The target is the C_GCAxxG_C_C family probable redox protein from Denitrobacterium detoxificans.

Its sequence: MNQPDIEKRVMHAHELHERGYNCAQSVACACADLVGFDEATAFKATEGLGGGLGGATETCGAILGGAVVLGYATSHGPRDPHTKLQTYRLTSQLAQRFKQKNTSTICEELKGLTGGPVLRSCPGCIEDALRMTLALLEDAPRP

Our starting nanobody: DVQLQASGGGSVQAGGSLRLSCVASQNLEGFLAMGWYRQVPGSQRERVALILIARITYAGSVEGRFTISRDNAKNSIYLQMNNLKPEDSAVYYCRAFNDDDYWGQGTQVTVSS

The predicted pose of the binder on its target:
């Protein structure tokens, strides 16, 4: 994917977020067409992944939205349930790259809710996770 | 768009009390975290007290002296500050978070020795 197309998707993810999509929905829905994932289904499937799983204590929703996209792109589905290790390789790299850039993957740590500084803004987390997901999609084996 | 209005600051003697209020323009149940931060000139804002879905947290320096609470019917959170010390002097900001981050404009607290 070329740089102008990446920037269009980043802008789209931010527009979705401003319309009320959570961080997971923003990332997943901005990538849905690339992997043949119905956007309305992606929206519903990722709703529970926002807000650090709703209590701020868990993984950033933007990372989890990207993980859903990577899984959808690489999984062979239930008729061939043997692709999980290749998916895990990509989703672990997503989390590792995000942590390397932003110090943490945990919602409350990123937002400075528990006593530290803000490590990354909500739009920043969406942008970072989206860019890393798009980069990993370039390397993803397809069914 | 969410608006937060903080109030209740002022000047008190050391050992005194103040109660801060923050009114949100929407229902509080829409937020994952709400609470108070404070800032002295030249420093970063620091957490004072937060209500999260599963817990309430305090900075160690205020634990036992400050109590955060909320009134969902009034869309308000409060910070009861007892046994105030000069080092509690700061601008106090309310914050709310729900995948977007919202801040009030702040209220000054000044504690005299």
């Amino acid at each position: 994917m070329n740089q102008p197309d990446i920037e269009k998707r980043v802008m789209h993810a931010h527009e979705l977020h401003e319309r009320g999509y959570n961080c997971a929905q923003s990332v997943a829905c901005a990538c849905a067409d690339l992997v043949g994932f119905d956007e309305a289904t992606a929206f519903k499937a990722t709703e529970g992944l926002g807000g650090g799983l709703g209590g701020a204590t868990e993984t950033c929703g933007a990372i989890l939205g990207g993980a859903v996209v990577l899984g959808y792109a690489t999984s062979h589905g239930p008729r061939d349930p043997h692709t999980k290790l290749q998916t895990y390789r990509l989703t672990s790299q997503l989390a590792q790259r995000f942590k390397q850039k932003n110090t943490s993957t945990i919602c409350e740590e990123l937002k400075g809710l528990t006593g530290g500084p803000v490590l990354r803004s909500c739009p920043g987390c969406i942008e970072d996770a989206l860019r890393m997901t798009l980069a990993l999609l370039e390397d993803a084996p397809r069914p | 768009d969410v608006q937060l209005q903080a109030s209740g600051g002022g000047s008190v003697q050391a050992g005194g009390s103040l109660r801060l209020s923050c009114v949100a323009s929407q229902n509080l149940e829409g937020f994952l975290a709400m609470g108070w931060y404070r800032q002295v000139p030249g420093s970063q804002r620091e957490r004072v007290a937060l209500i999260l879905i599963a817990r309430i947290t305090y900075a160690g320096s205020v634990e036992g002296r400050f109590t955060i609470s909320r009134d969902n019917a009034k869309n308000s959170i409060y910070l009861q500050m007892n046994n105030l010390k000069p080092e509690d002097s700061a601008v106090y900001y309310c914050r709310a978070f729900n995948d977007d981050d919202y801040w009030g404009q702040g209220t000054q607290v000044t504690v005299s020795s």

Every structure and binding outcome here is a computational prediction, and none has been measured.

## Trial 1: Position 98

We begin with aspartate in place of the binder's Asn98, a CDR3 residue with no lasting target contact. In this variant, the predicted bond with the target is weaker than in the starting design, which remains the running best. The binder can no longer be placed with confidence, so we have no contacts to explain why.

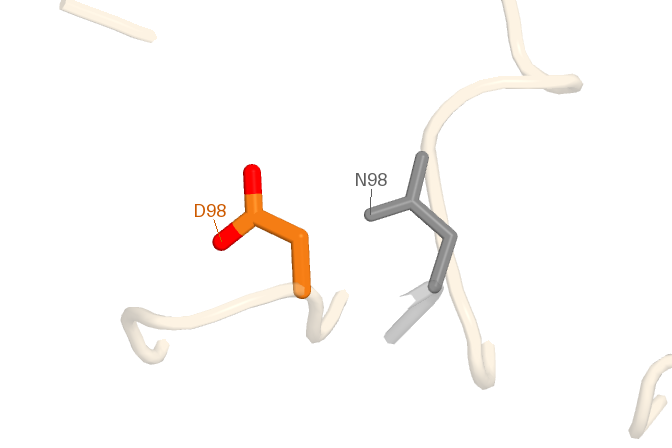
Aspartate in place of Asn98, old side chain gray and new orange; target residues, blue elsewhere, are too distant to appear. Each close-up shows one of several predicted models, with close polar atoms joined by dashes; a bond that most other predictions lack is treated as absent in the text.

## Trial 2: Positions 32 and 97

Now take glutamine in place of Leu32 in CDR1, with asparagine in place of Phe97 in CDR3. The leucine rests against target Gly51 and Gly54, the phenylalanine against target Cys107, Lys111, Leu113 and Cys122. The model suggests that the pair leaves affinity higher than before, and we keep both.

Gln32 hydrogen-bonds to both glycine backbones, and target Lys111 gains hydrogen bonds from the binder's Gln32, Asn97 and Asn98 backbone. Polar groups seem to suit this patch of backbone and lysine, though this trial cannot divide the credit.

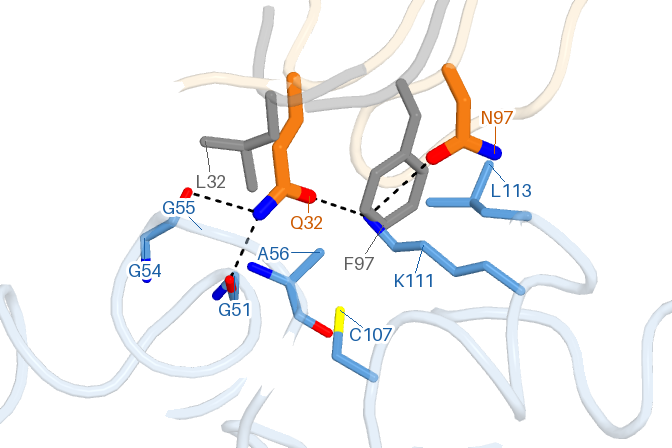
Glutamine at 32 and asparagine at 97, with target residues including Gly51, Gly54, Lys111 and Leu113.

## Trial 3: Position 33

Next comes glycine in place of Ala33, a CDR1 residue lying against target Leu113. The mutation severely compromises predicted affinity, so alanine stays. No reliable binding arrangement emerges; perhaps losing the methyl group removes a snug contact or loosens the loop.

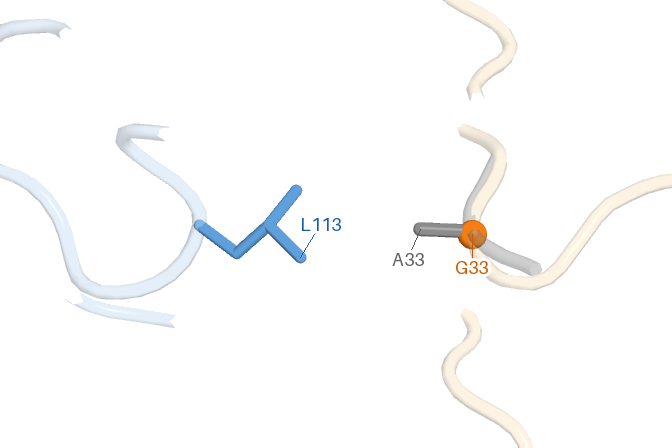
Glycine in place of Ala33, with target Leu113.

## Trial 4: Position 52

In CDR2, we have valine in place of Leu52, which only grazes target Glu108 and Leu113. Computed affinity turns out higher, and valine joins the running best. It settles against target Gly55, whose backbone gains a hydrogen bond from binder Arg55. The shorter side chain may let these loops fit more closely.

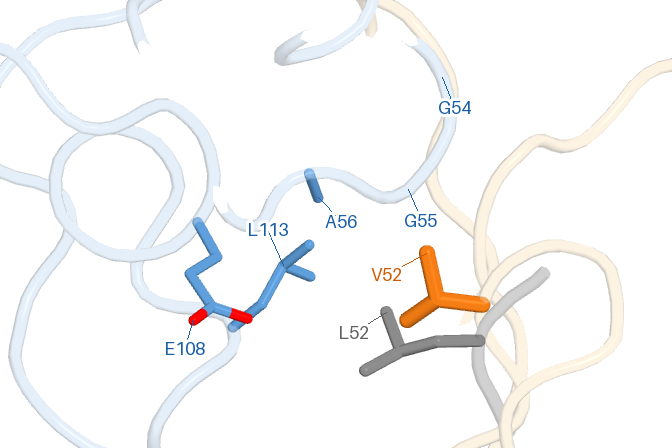
Valine in place of Leu52, with target residues including Gly55, Glu108 and Leu113.

## Trial 5: Position 97

Consider tryptophan in place of Asn97, which hydrogen-bonds to target Lys111 and touches Leu113. In this variant, the modelled bond with the target is weaker than in the running best, so asparagine stays. The ring covers target Lys111, Leu113 and Cys122, but the lysine loses its hydrogen bonds to the binder's Gln32, position 97 and Asn98. Extra packing apparently cannot repay that.

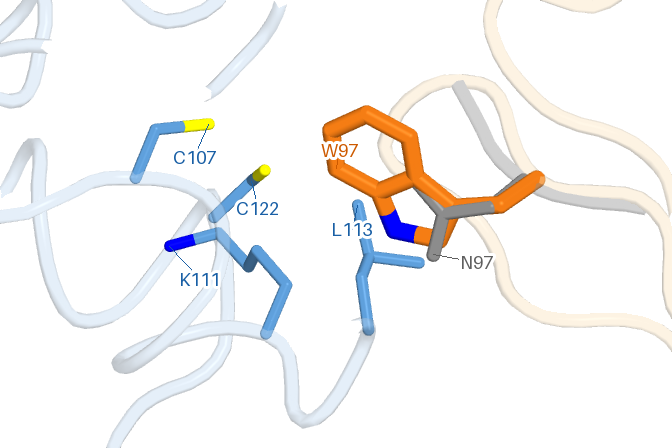
Tryptophan in place of Asn97, with target Cys107, Lys111, Leu113 and Cys122.

## Trial 6: Position 32

What about leucine in place of Gln32, which hydrogen-bonds to target Gly51, Gly54 and Lys111? The model suggests that this leaves affinity lower than before, and we keep glutamine. Leucine still touches Gly51 and Lys111, but its side chain cannot hydrogen-bond, which argues that the amide matters in its own right.

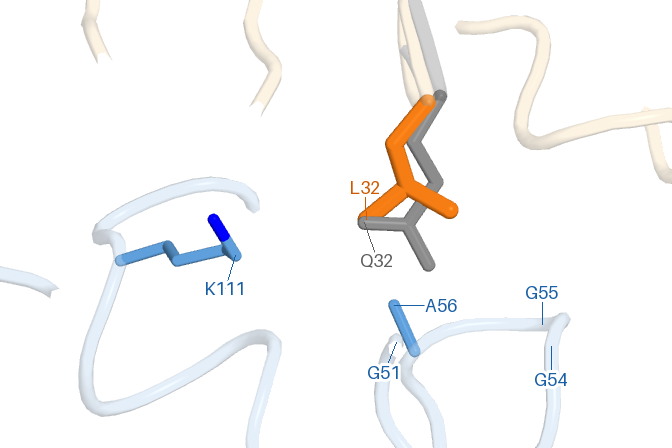
Leucine in place of Gln32, with target residues including Gly51, Gly54 and Lys111.

## Trial 7: Positions 99 and 100

Here CDR3 takes asparagine in place of Asp99 and phenylalanine in place of Asp100. Asp99 currently hydrogen-bonds to target His17 and touches Cys122, while Asp100 has no steady partner. The double mutation boosts predicted affinity, and both changes carry forward.

Asn99 hydrogen-bonds to target His17 and to the backbones of His17 and Tyr21. Phe100 lies against target His17, Glu18 and Pro123. The new bonds, the ring's packing or the loss of negative charge near Glu18 could each contribute.

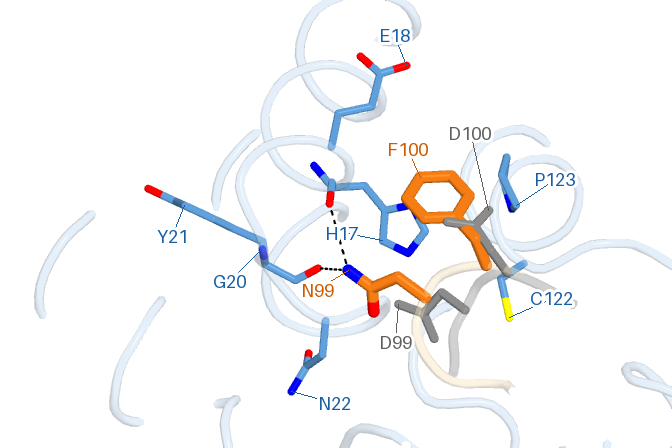
Asparagine at 99 and phenylalanine at 100, with target residues including His17, Glu18, Tyr21 and Pro123.

## Trial 8: Positions 97 and 100

Next are phenylalanine in place of Asn97, which contacts target Lys111 and Leu113, and tyrosine in place of Phe100, which meets target His17, Glu18 and Pro123. Predicted affinity turns out far lower, and neither is kept. Phe97 merely leans on Lys111, binder Asn98 loses its bond to that lysine, and Tyr100 misses Glu18. The lost hydrogen bonds are a plausible cause, but tyrosine may share the blame.

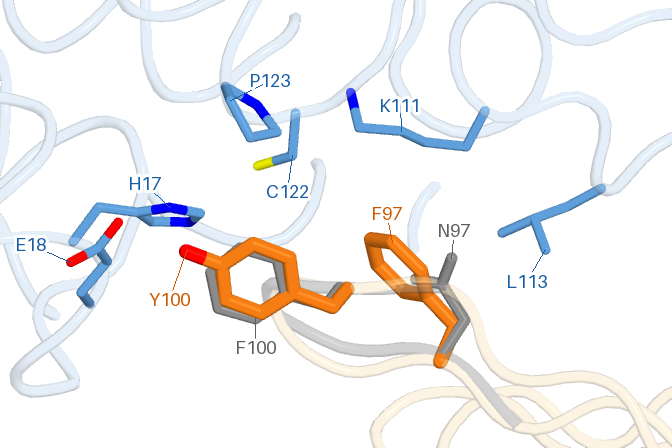
Phenylalanine at 97 and tyrosine at 100, with target residues including His17, Glu18, Lys111 and Pro123.

## Trial 9: Positions 95 and 100

Tyrosine in place of Phe100 returns, now with lysine in place of Arg95 in CDR3. The phenylalanine sits on the target's His17 patch, and the arginine hydrogen-bonds to the backbones of target Lys111 and Gly112. Here the predicted bond with the target is far weaker than in the running best, which stands.

The binder shifts: Lys95 only brushes the target, Tyr100 has no stable contact, and Gln32 loses its hydrogen bonds. Lysine may be unable to bridge backbone groups as arginine does, though neither change is isolated.

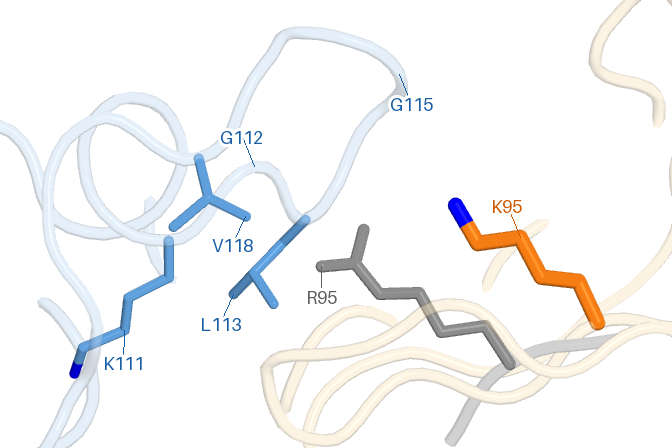
Lysine in place of Arg95, with target residues including Lys111, Gly112, Leu113 and Gly115.

## Trial 10: Positions 28 and 97

Now we pair isoleucine in place of Leu28, a CDR1 residue without steady target contact, with phenylalanine in place of Asn97, the partner of target Lys111 and Leu113. The model suggests that affinity ends up lower, so we drop both. Ile28 finds no partner either. Phe97 touches target Lys111 and Cys122, but the hydrogen bonds from binder positions 97 and 98 vanish, making phenylalanine the likelier cause.

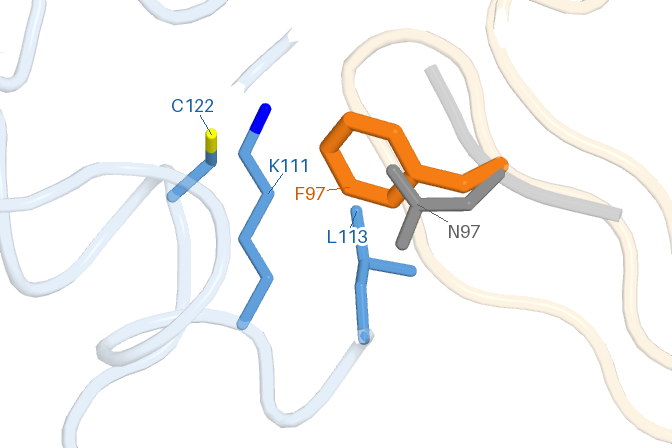
Phenylalanine in place of Asn97, with target Lys111, Leu113 and Cys122.

## Trial 11: Position 95

Take glutamine in place of Arg95, which holds the target backbone at Lys111 and Gly112. The mutation badly compromises expected affinity, and arginine stays. Glutamine makes no lasting contact, and in the binder's framework, Tyr37 loses its bond to target Leu113 and Arg47 its contact with target Thr114. Glutamine is probably too short to secure this loop.

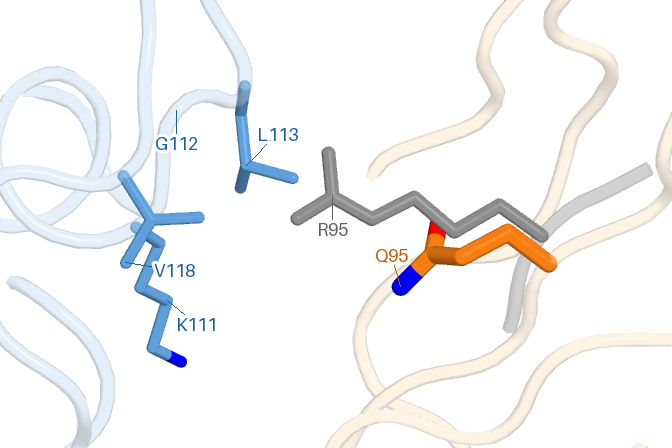
Glutamine in place of Arg95, with target Lys111, Gly112, Leu113 and Val118.

## Trial 12: Position 98

We revisit aspartate in place of Asn98, whose backbone now hydrogen-bonds to target Lys111. Predicted affinity turns out higher, giving a new running best. The backbone bond is unchanged, so contacts alone don't explain it. A negative charge may help once the lysine is held nearby, an arrangement the starting design lacks in trial 1.

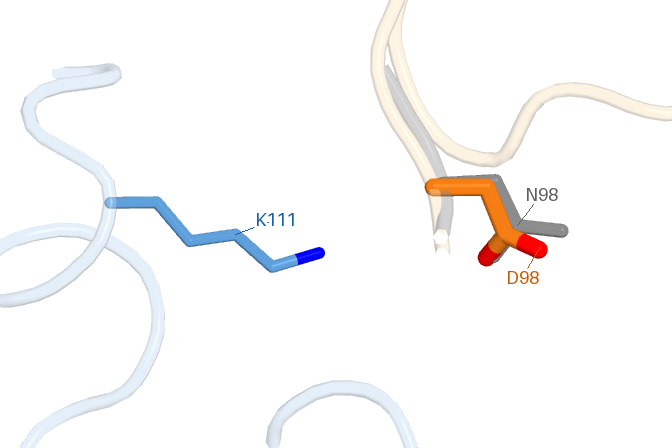
Aspartate in place of Asn98, with target Lys111.

## Trial 13: Positions 32 and 97

Here we have leucine in place of Gln32 and phenylalanine in place of Asn97. Both amides hydrogen-bond to target Lys111, and Gln32 also to target Gly51 and Gly54. In this variant, modelled binding is far weaker than in the running best, so the amides stay. The replacements pack against the target, but all those hydrogen bonds disappear, along with binder Asp98's, which likely explains the drop.

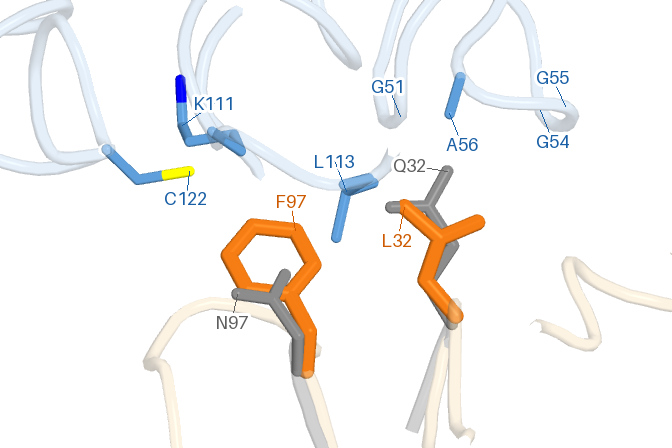
Leucine at 32 and phenylalanine at 97, with target residues including Gly51, Gly54, Lys111 and Cys122.

## Trial 14: Positions 97 and 98

This trial combines phenylalanine in place of Asn97 with lysine in place of Asp98; both outgoing residues hydrogen-bond to target Lys111. The model suggests that this leaves affinity far lower, and we keep neither. Phe97 rests on target Lys111 and Cys122, while binder Lys98 has no steady partner. Repulsion between the lysines may compound the lost bonds.

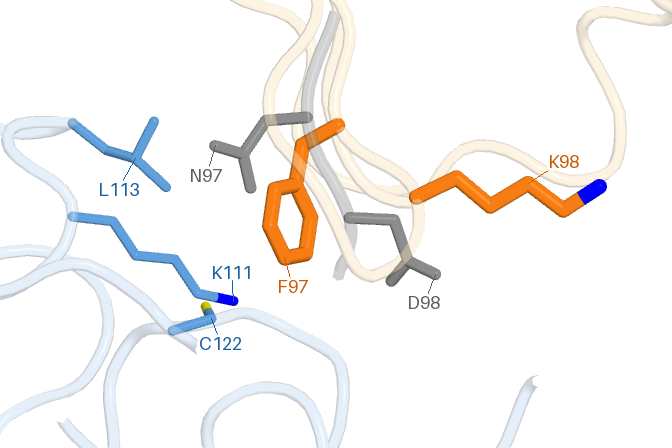
Phenylalanine at 97 and lysine at 98, with target Lys111, Leu113 and Cys122.

## Trial 15: Position 101

Further along CDR3 comes serine in place of Asp101, which only skims target Val118. The mutation sharply compromises predicted affinity, so aspartate stays. Serine makes no stable contact, and the binder's Asn97 and Asp98 lose their bonds to target Lys111. Asp101 may therefore work indirectly, by supporting the shape of CDR3.

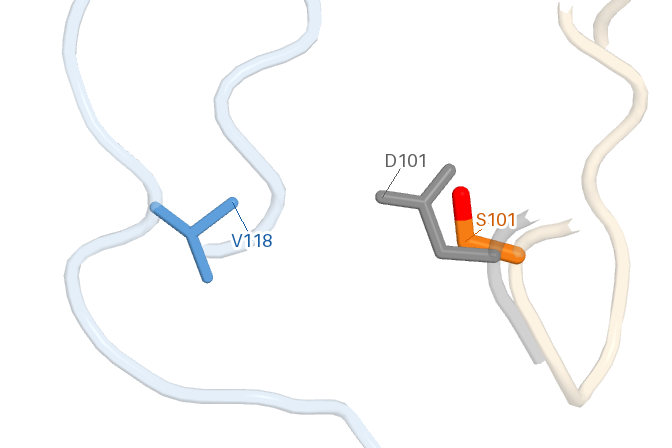
Serine in place of Asp101, with target Val118.

## Trial 16: Position 99

Now consider leucine in place of Asn99, which hydrogen-bonds to target His17 and Tyr21. Computed affinity turns out lower, and asparagine remains. Leucine touches target His17, Gly20 and Asn22, but this polar stretch seems to prefer hydrogen bonds to similarly sized hydrocarbon.

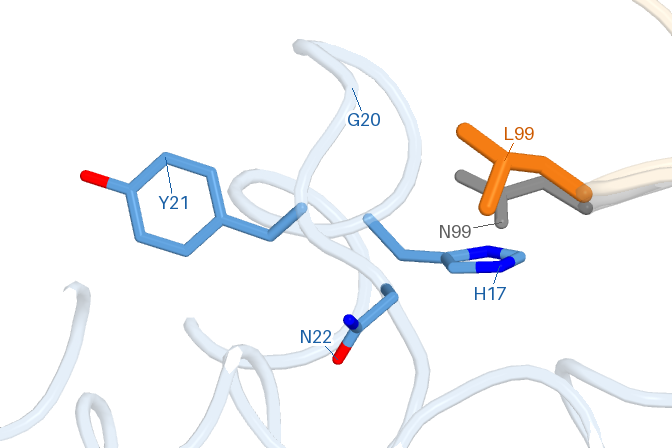
Leucine in place of Asn99, with target His17, Gly20, Tyr21 and Asn22.

## Trial 17: Position 95

Next is isoleucine in place of Arg95, the backbone partner of target Lys111 and Gly112. The predicted bond with the target is far weaker than in the running best, so we retain arginine. Isoleucine finds no steady contact, and the binder's Ala33 and Tyr37 lose hold of target Leu113, with Tyr37 switching to Gly112. Losing arginine's bonds apparently unsettles its neighbours.

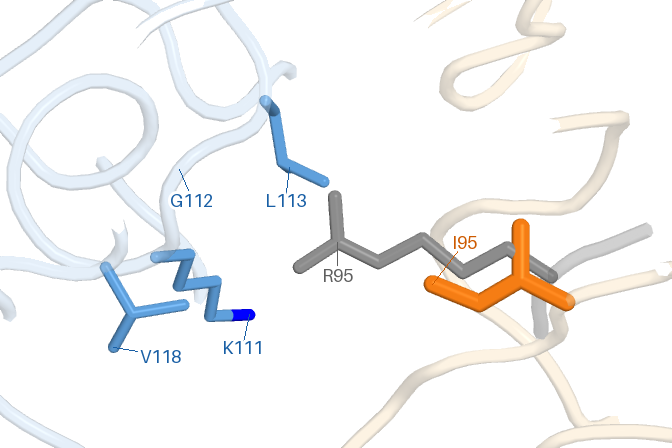
Isoleucine in place of Arg95, with target Lys111, Gly112, Leu113 and Val118.

## Trial 18: Position 95

What about valine in place of Arg95, facing the same target backbone? The model suggests that this leaves affinity far lower, and the running best stands. Valine makes no lasting contact, and the binder's Ala33, Tyr37 and Arg47 lose contacts too. Both reach and hydrogen bonding seem necessary here.

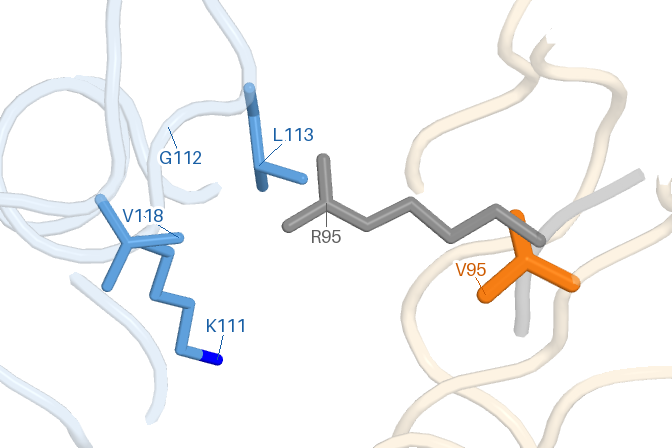
Valine in place of Arg95, with target Lys111, Gly112, Leu113 and Val118.

## What the predictions favor

The overall best is the design from trial 12: DVQLQASGGGSVQAGGSLRLSCVASQNLEGFQAMGWYRQVPGSQRERVALIVIARITYAGSVEGRFTISRDNAKNSIYLQMNNLKPEDSAVYYCRANDNFDYWGQGTQVTVSS

It carries Gln32, Val52, Asn97, Asp98, Asn99 and Phe100, with a confidently modelled interface and far better predicted binding than the start.

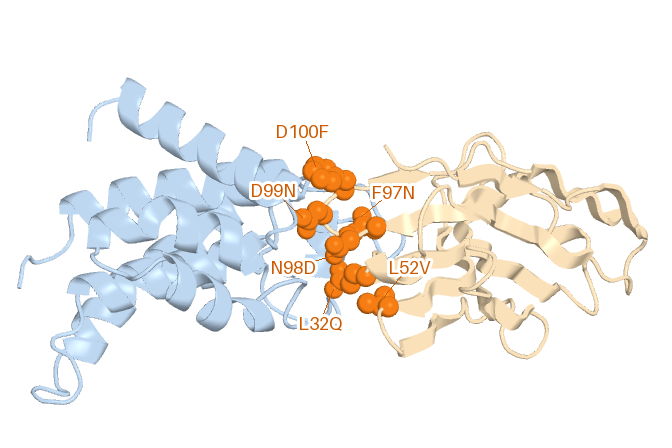
The final complex, target pale blue and binder pale orange, with changed side chains as orange spheres.

The predictions favor a binder that hydrogen-bonds to the target's loop backbones and Lys111. On the binder, that means arginine's long reach at 95 and amides at 32 and 97, with aspartate at 98 once that network exists. Asparagine at 99 and phenylalanine at 100, introduced together, suit the target's His17 patch. Compact valine at 52 fits against target Gly55, while the binder's Ala33, Tyr37 and Leu50 engage target Leu113, and its Arg55 forms a salt bridge with target Glu108.

They disfavor trading those amides for hydrophobic bulk, shortening Arg95, or putting glycine at 33. They also favor keeping Asp101, even though it hardly meets the target at all.